Design review: a 69-residue minibinder against a CapA domain-containing protein

The target is the capsule synthesis protein CapA domain-containing protein from Actinomycetota; the sequence shown may be one domain of it.

Target sequence: MRHWRLGRLTIAVTGTLLAASLEASAAGNDESASAAAGAVRTDAPDRTLSVLLGGDILTEDRVLRVGAAAAAPGERYDFAPALGPVAAIVGSVDLAICHMELPIGGAGERPGVYGRSPFGGNLLLAPYEMADALRQTGFDRCSTASNHSTDVGTPGIDSTLAALDDAGISHVGTARTSDEALDTVFVVNGVRVSHLAYTRYSNTARPREPWRLNFAATPQQVTTDVAAVRAAGAEVVIVSLHLSQEMQELTALTDIDLVVHHGPHVVQPVERVNGTVVYWSVGNLISAMGTPGRGRYSDPRSLDGLLATARFTELSPGEFEVEPWTVLICNEAVDRTLRAPVAELADGLLAPSKLAEMQACVDRSSSIVVDLH

Starting binder, the first parent: NVEVIRKAARAYLQKVDEESLGDELFDFNQEELKAFFDEHGVPGLTDDDIYDEDSEFYQTAAATRKALD

Modelled complex:
Amino acid sequence: MRHWRLGRLTIAVTGTLLAASLEASAAGNDESASAAAGAVRTDAPDRTLSVLLGGDILTEDRVLRVGAAAAAPGERYDFAPALGPVAAIVGSVDLAICHMELPIGGAGERPGVYGRSPFGGNLLLAPYEMADALRQTGFDRCSTASNHSTDVGTPGIDSTLAALDDAGISHVGTARTSDEALDTVFVVNGVRVSHLAYTRYSNTARPREPWRLNFAATPQQVTTDVAAVRAAGAEVVIVSLHLSQEMQELTALTDIDLVVHHGPHVVQPVERVNGTVVYWSVGNLISAMGTPGRGRYSDPRSLDGLLATARFTELSPGEFEVEPWTVLICNEAVDRTLRAPVAELADGLLAPSKLAEMQACVDRSSSIVVDLH
Amino acid sequence: NVEVIRKAARAYLQKVDEESLGDELFDFNQEELKAFFDEHGVPGLTDDDIYDEDSEFYQTAAATRKALD
């Protein structure tokens, strides 16, 4: 009785959790090097694990210009300065996960609009340099299942995973081989973790090899995979979902610790459902959306995002309790610099012209993200 | 019927192209697509119709996209 009822922890307000979690997460970085060696501590059950999942990565025209302006002479793009203000937070957790929504091109390949979807809309390609910027920011892993994963076909899946590999970023959601598609259990800070990723939609046809993209039309495909990774020894199960509202029953069907949704491009609520912490949308990490003007994505809420941060504490051998805490983030509308504005507003280092914009972002997101219990 | 699909796809893609003016990112919405095609004489589209590249629907939609471009 104790573990499933005692798992209903109330989330403290974001500011309080941010300060406490940053201190604890910084200590965990040393353990990440040990976990990379595959070591498992034998003195459990006092293990802890901190994780962070960031929002959608979309390198549209304005983001490409920001990267180009920051690049050193002779380089095409540098996105690390735009992400730099959140790097301390991202680097403070044991496992930092990005959501690479666009396929990434090979070195030197031209990014941008690749073509038009048979279903309407643009097919997009991110520049190679984004993968290195994500690593420099502190991301360890990306989910790659989205409606854009097939925008450049199978070659785009292959180039995406090659770019992430070159940057030292692991991945889930797309694959180059059937064995790679099954490689979803790993060790972080002595904890056996599984990270699974799925999309409900695709801008083009599904790949002929079904394992190339984790396309999940029903919750049952996910429940089968969760059962398999639990049987393989996963102690913590994290699921990334792209445009998968049909899976709202998933927490009633199987035991998942953390679910993070992507694709709406605006912040949506966080709640605990059947013991699972669910982020219904973490919005964008970096995009060109939220610009005043015509179009479906001119809503300023698309400048807003969350870092879905959670701390796992072992209650008994192999049984973890999850306590989420959320970091509010904002893209600056012109420069696309990513801010964690709560701390930056408090320290007074923002230019006066930025204060109203950052306060508006905080006000929008704090009205949506409330305490859990 | 391929001709019904082609007519509906042309109308749909022209509508979407008009709505996406000025946006590099314009995501496909499956429910809007299904509703539009249902209204235009192509009801009951399934995932296999939409996402199988060998389907009559997919091939007709892709050919229509190419013809408009």

Every structure and every effect described here is computed, judged from predicted models of the binding interface, and none of it has been measured.

Step 1. The first mutation is Tyr51Phe, in helix 3 of the binder. The mutant is less likely to bind than the parent, by the model, so the parent stays. Tyr51 lies against the target's Phe119, Tyr201, Ser202, Arg206 and Phe215, and its backbone hydrogen-bonds with the backbone of Arg206. Phe51 keeps all of this except the contact with Phe119. The two side chains differ only by a hydroxyl, and no hydrogen bond through that group is seen in the parent, so the lost Phe119 contact is at best a partial explanation.

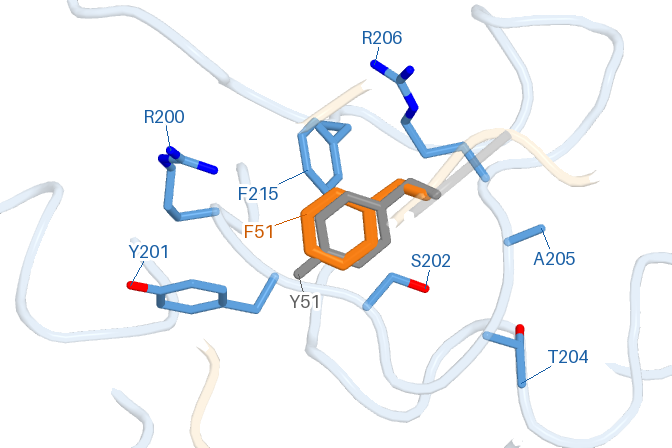
Tyr51Phe, with the old side chain in gray, the new one in orange and target residues, including Tyr201, Ser202, Arg206 and Phe215, in blue. Here and below, any dashes link polar atoms that lie close in one sampled model; some don't hold up in repeat predictions, and the text doesn't count them.

Step 2. Next comes Leu25Val, in the binder loop between helices 1 and 2. By the model, this version is more likely to bind, and it becomes the new parent. Leu25 sits among the target's Leu58, Glu60, His148 and Met289. Val25 keeps three of these neighbors and exchanges His148 for Leu124. Nearby, binder Asp27 gains a hydrogen bond to Tyr297 and Gln30 gains one to Arg200, while Glu24 moves close to Glu60, a like charge. A smaller side chain that is still nonpolar probably suits this mostly greasy spot, and the new polar contacts may help too.

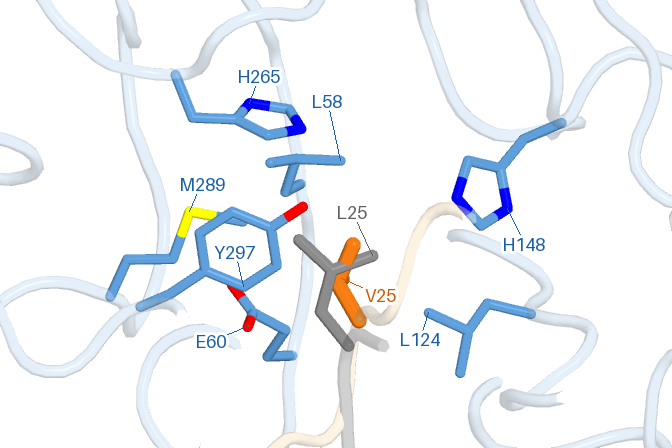
Leu25Val, drawn with target residues Leu58, Glu60, Leu124, His148 and Met289.

Step 3. Tyr51Phe is tried again, now on the parent that carries Val25. The result is again less likely to bind, by the model, and the parent is kept. In this parent Tyr51 touches the target's Phe119, Ser202, Arg206 and Phe215. Phe51 gives up Phe119 and picks up Tyr201, and the backbone pairing with Arg206 survives. Elsewhere, binder Tyr12 loses its hydrogen bond to the backbone of Phe119, although Asp23 and Asp27 gain contacts with Tyr297. The shared feature of both attempts is weaker contact with Phe119, which may be why the hydroxyl-free ring does worse.

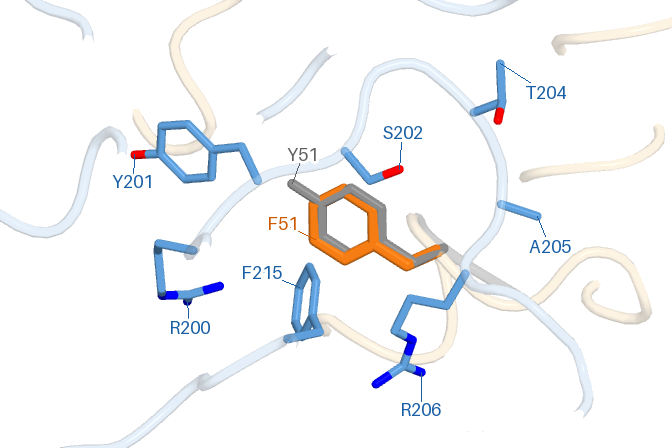
Tyr51Phe in the Val25 background, with target residues Tyr201, Ser202, Arg206 and Phe215 among those drawn.

Step 4. Asp27Phe changes a loop residue just before helix 2. The mutant is less likely to bind than the parent, by the model, and is not carried forward. Asp27 hydrogen-bonds to four target residues, Asn147, His148, His265 and Tyr297, despite having the like-charged Glu101 nearby. Phe27 retains only a contact with His265. Binder Phe28 gains Tyr201, but Asp23 loses its hydrogen bond to the backbone of Arg296. A phenyl ring cannot form the side-chain hydrogen bonds that Asp makes in this polar pocket, which likely outweighs any relief from moving a charge away from Glu101.

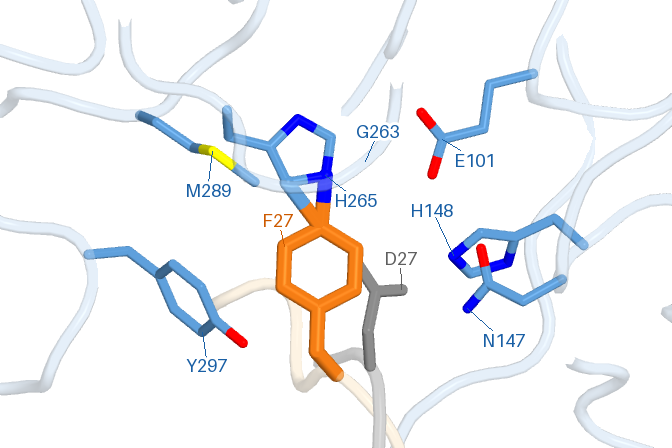
Asp27Phe, drawn with target residues Glu101, Asn147, His148, His265 and Tyr297.

Step 5. At the same loop position, the mutation is now Asp27Tyr. This one is much less likely to bind, by the model, and the parent stays in place. All four of Asp27's hydrogen bonds vanish, and Tyr27 only grazes the target's Asn147 and Asn203. The disturbance spreads: binder Tyr12 drops its hydrogen bond to the backbone of Phe119, and Asp23 lets go of Gly295 and the backbone of Arg296. Tyr does carry a polar hydroxyl, but it is far bulkier than Asp and uncharged, and it probably cannot occupy the same pocket.

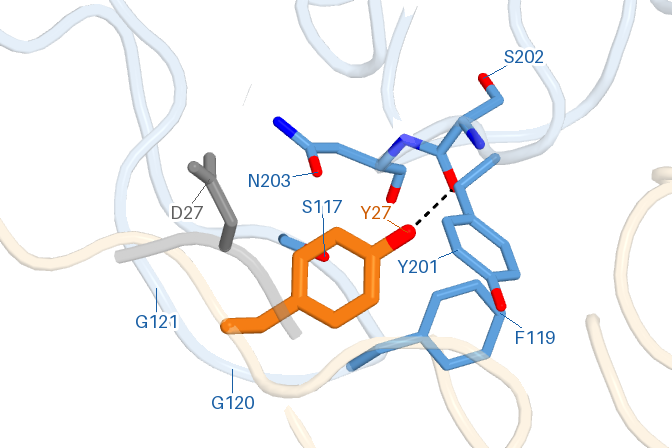
Asp27Tyr, drawn with target residues that include Phe119, Gly120, Gly121, Tyr201 and Asn203.

Step 6. Asp23Phe falls in the same binder loop, just after helix 1. By the model, the mutant is much less likely to bind, and the parent is unchanged. Asp23 rests on the target's Gly295 and its side chain hydrogen-bonds to the backbone of Arg296. With Phe23 both contacts go, leaving only a hydrogen bond from the binder's own backbone to Asn122. Glu24 also comes away from Glu60, and Tyr51 from Phe119. Phe has no polar group with which to replace the lost side-chain hydrogen bond, a plausible source of at least part of the fall.

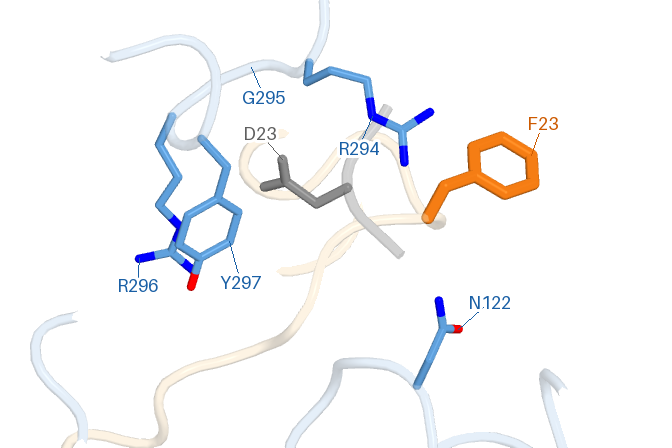
Asp23Phe, drawn with target residues Asn122, Arg294, Gly295, Arg296 and Tyr297.

Step 7. Phe26Met is another change in the loop between helices 1 and 2. It leaves the binder less likely to bind, by the model, and the parent remains. Phe26 lies across the target's Gly120 and Gly121 and against Arg296. Met26 makes only faint contact with Gly121, Arg296 and Tyr297. Gly22 gains a backbone hydrogen bond to Asn122, while Tyr12 and Asp23 lose the hydrogen bonds they make to the target's backbone. A flat aromatic ring probably covers the glycines and the arginine better than a flexible, unbranched chain does.

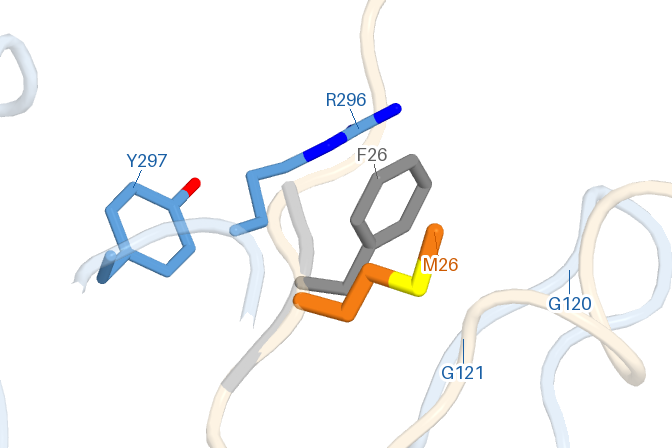
Phe26Met, drawn with target residues Gly120, Gly121, Arg296 and Tyr297.

Step 8. Asp69Phe alters the last residue of the binder, in the tail after helix 4. The mutant is much less likely to bind, by the model, and the parent holds. Asp69 has only a light contact with the target's Arg116, and Phe69 has no lasting contact at all. Farther off, Tyr12 loses its hydrogen bond to the backbone of Phe119, Tyr51 leaves Phe119, and binder Lys15 comes near the like-charged Arg296. Removing a negative charge beside an arginine is unfavorable, but so light a contact does not readily explain so large a drop.

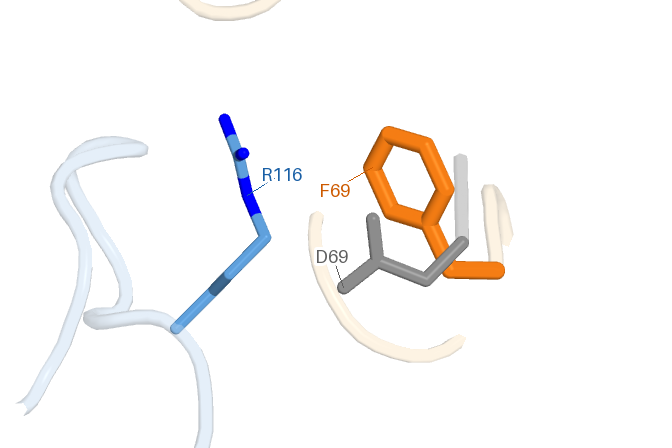
Asp69Phe at the end of the binder, drawn with target residue Arg116.

Step 9. Gln30Leu is in helix 2 of the binder. This version is more likely to bind, by the model, and it replaces the parent, which now carries both Val25 and Leu30. Gln30 hydrogen-bonds to the target's Arg200 and lies against Tyr201. Leu30 gives up the Arg200 bond but stays on Tyr201, where the binder's backbone now also forms a hydrogen bond, and Phe28 joins it on the same tyrosine. In exchange, Leu13, Val16 and Ala62 lose contacts with Phe119, Gly120 and Pro118. A nonpolar side chain likely suits the face of Tyr201 better than an amide does.

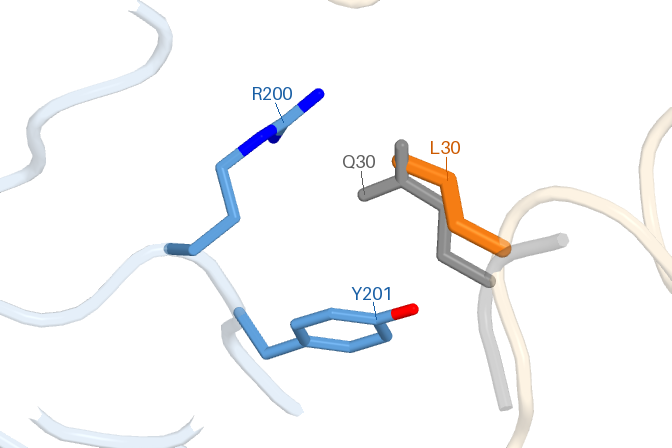
Gln30Leu, drawn with target residues Arg200 and Tyr201.

Step 10. Tyr58His, in helix 4, is made on the new parent. It comes out less likely to bind, by the model, so the parent is retained. Tyr58 touches the target's Pro118, Phe119, Thr204 and Ala205, and its side chain hydrogen-bonds to the backbone of Ala205. His58 keeps contact with Phe119 and Ala205 only, without the hydrogen bond. The smaller ring probably reaches less of this surface.

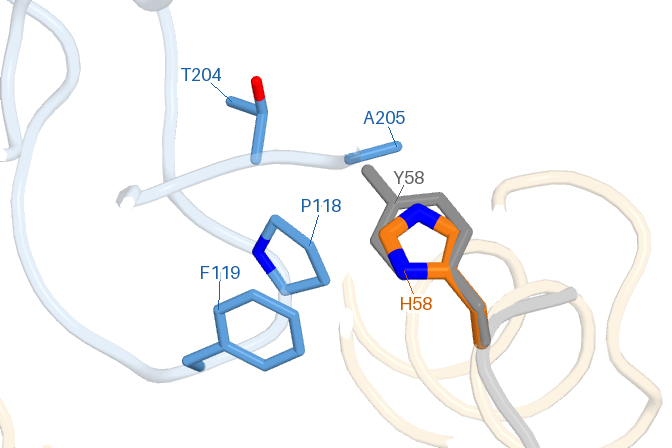
Tyr58His, drawn with target residues Pro118, Phe119, Thr204 and Ala205.

Step 11. Leu33Met is a change in helix 2. The mutant is about as likely to bind as the parent, by the model, and the parent is kept. Leu33 rests on the target's Phe119, and Met33 does the same, with no other notable contact gained or lost. Both side chains are nonpolar and similar in size, so Phe119 apparently accepts either.

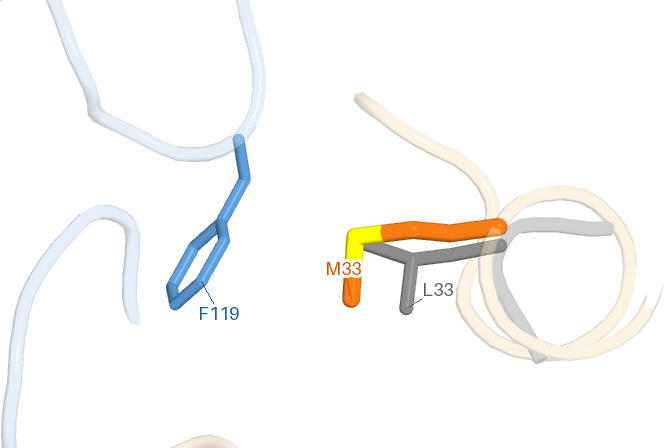
Leu33Met, drawn with target residue Phe119.

Step 12. Tyr58Gln returns to helix 4. This mutant is much less likely to bind, by the model, and is set aside. Of Tyr58's contacts, only the one with the target's Ala205 is left, and the hydrogen bond to its backbone is gone. Asp23 also shifts, exchanging Gly295 for Asp61, a residue of its own charge. Gln is polar but has no ring, so it likely cannot cover Pro118 and Phe119 as Tyr does.

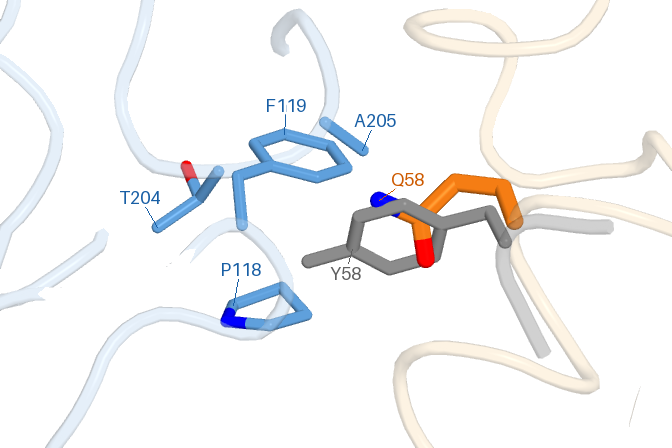
Tyr58Gln, drawn with target residues Pro118, Phe119, Thr204 and Ala205.

Step 13. Phe57Val is next door, also in helix 4. The outcome is a binder much less likely to bind, by the model, and the parent stands. Locally this is puzzling: Phe57 only brushes the target's Phe119, whereas Val57 sits firmly against it, and Leu13, Val16 and Ala61 gain contacts as well. Against that, Tyr12 loses its hydrogen bond to the backbone of Phe119 and Tyr51 loses its contact with the same residue. These contacts do not settle why the drop is so large.

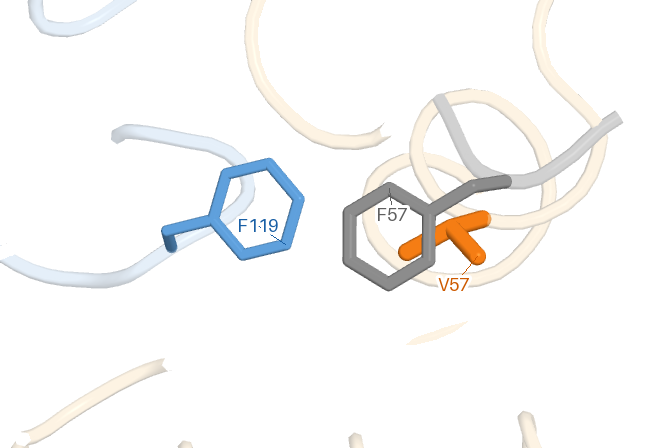
Phe57Val, drawn with target residue Phe119.

Step 14. Phe26Tyr revisits the loop between helices 1 and 2. By the model, it is about as likely to bind as the parent, which is retained. Tyr26 meets the same target residues as Phe26, namely Gly120, Gly121 and Arg296. The aromatic ring is preserved, and the added hydroxyl seems neither to help nor to hurt.

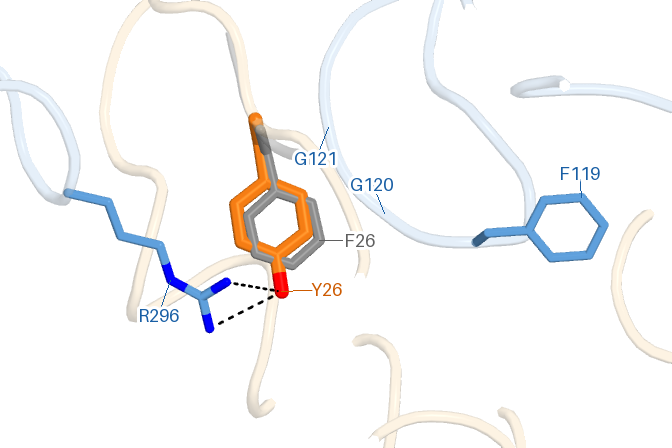
Phe26Tyr, drawn with target residues Phe119, Gly120, Gly121 and Arg296.

Step 15. Phe28Lys affects the last loop residue before helix 2. The mutant is much less likely to bind, by the model, and the parent is kept. Phe28 touches two aromatic target residues, Phe119 and Tyr201; Lys28 holds on to Phe119 alone. Leu13, Val16 and Phe57 gain contacts, but Tyr12 loses its hydrogen bond to the backbone of Phe119 and Phe26 comes off both glycines. A charged, flexible chain is probably a poor substitute for a ring between two aromatic residues.

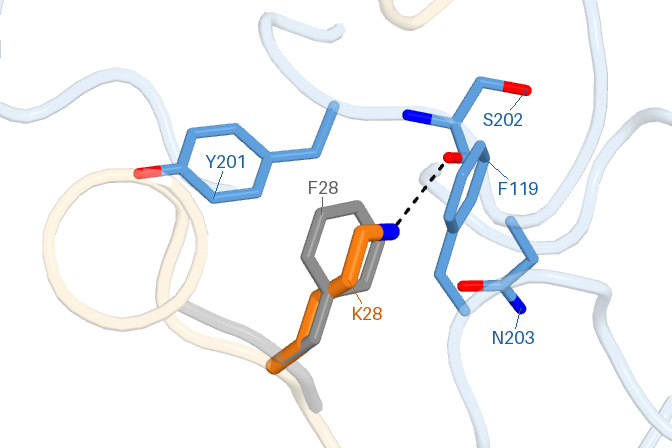
Phe28Lys, drawn with target residues Phe119, Tyr201, Ser202 and Asn203.

Step 16. Ile50Phe is in helix 3. It is much less likely to bind, by the model, and the parent is not replaced. Ile50 and Phe50 both lie against the target's Phe119, so the direct contact says little. The changes are elsewhere: Tyr12 and Asp23 lose their hydrogen bonds to the backbones of Phe119 and Gly295, while Leu13 and Leu21 gain contacts. The larger ring may push its surroundings out of place.

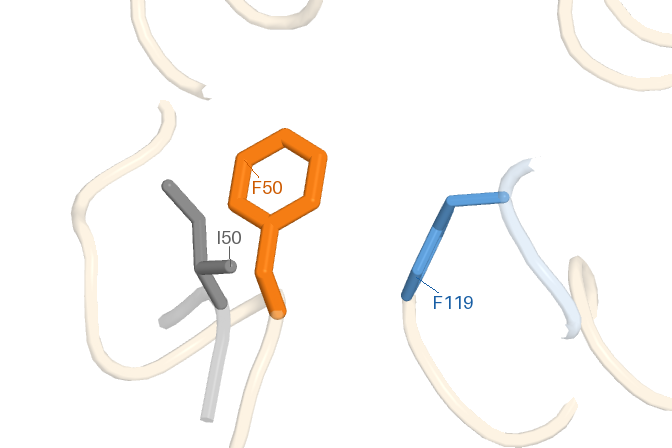
Ile50Phe, drawn with target residue Phe119.

The best design overall is therefore the parent from step 9, carrying Leu25Val and Gln30Leu. By the model, it is much more likely to bind than the starting binder.

Final binder: NVEVIRKAARAYLQKVDEESLGDEVFDFNLEELKAFFDEHGVPGLTDDDIYDEDSEFYQTAAATRKALD

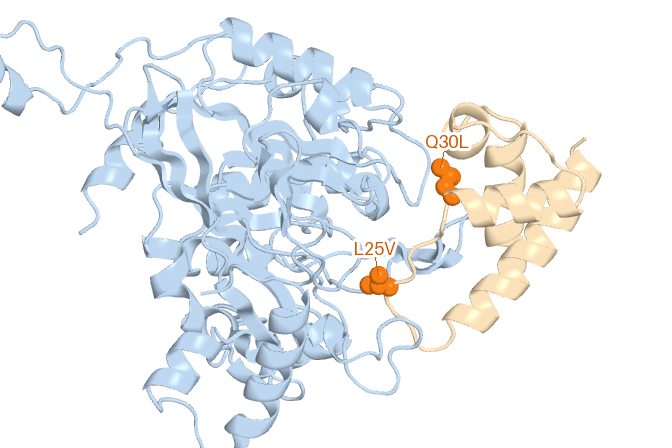
The whole final complex, with the target in pale blue, the binder in pale orange and the side chains that differ from the start as orange spheres.

What this target wants from a binder, as far as the predictions favor anything, is a nonpolar and aromatic center with acidic residues around it. The center forms around the target's Phe119 and Tyr201. There the predictions favor Tyr at binder positions 51 and 58, Phe at 28, Leu at 30 and Ile at 50, with Leu or Met equally acceptable at 33. Position 26 wants an aromatic ring, Phe or Tyr, over the glycines. Position 25 favors the compact Val over Leu.

In the loop after helix 1, Asp23 and Asp27 appear to earn their places through side-chain hydrogen bonds, and the aromatic replacements tried there all do worse. Asp17, Asp47, Asp48, Glu53 and Asp54 form salt bridges with target arginines 116, 200, 206 and 208. That pairing makes chemical sense, but none of these five was mutated, so their value is untested.

The predictions advise against swapping the loop aspartates for rings, placing Lys at 28, shrinking or removing the ring at 58, and enlarging position 50. They also favor keeping Phe57 and Asp69, though the contacts give only weak reasons for either. Many of the poorer mutants also lose Tyr12's hydrogen bond to the backbone of Phe119, so that contact is worth watching, though Tyr12 itself was never changed.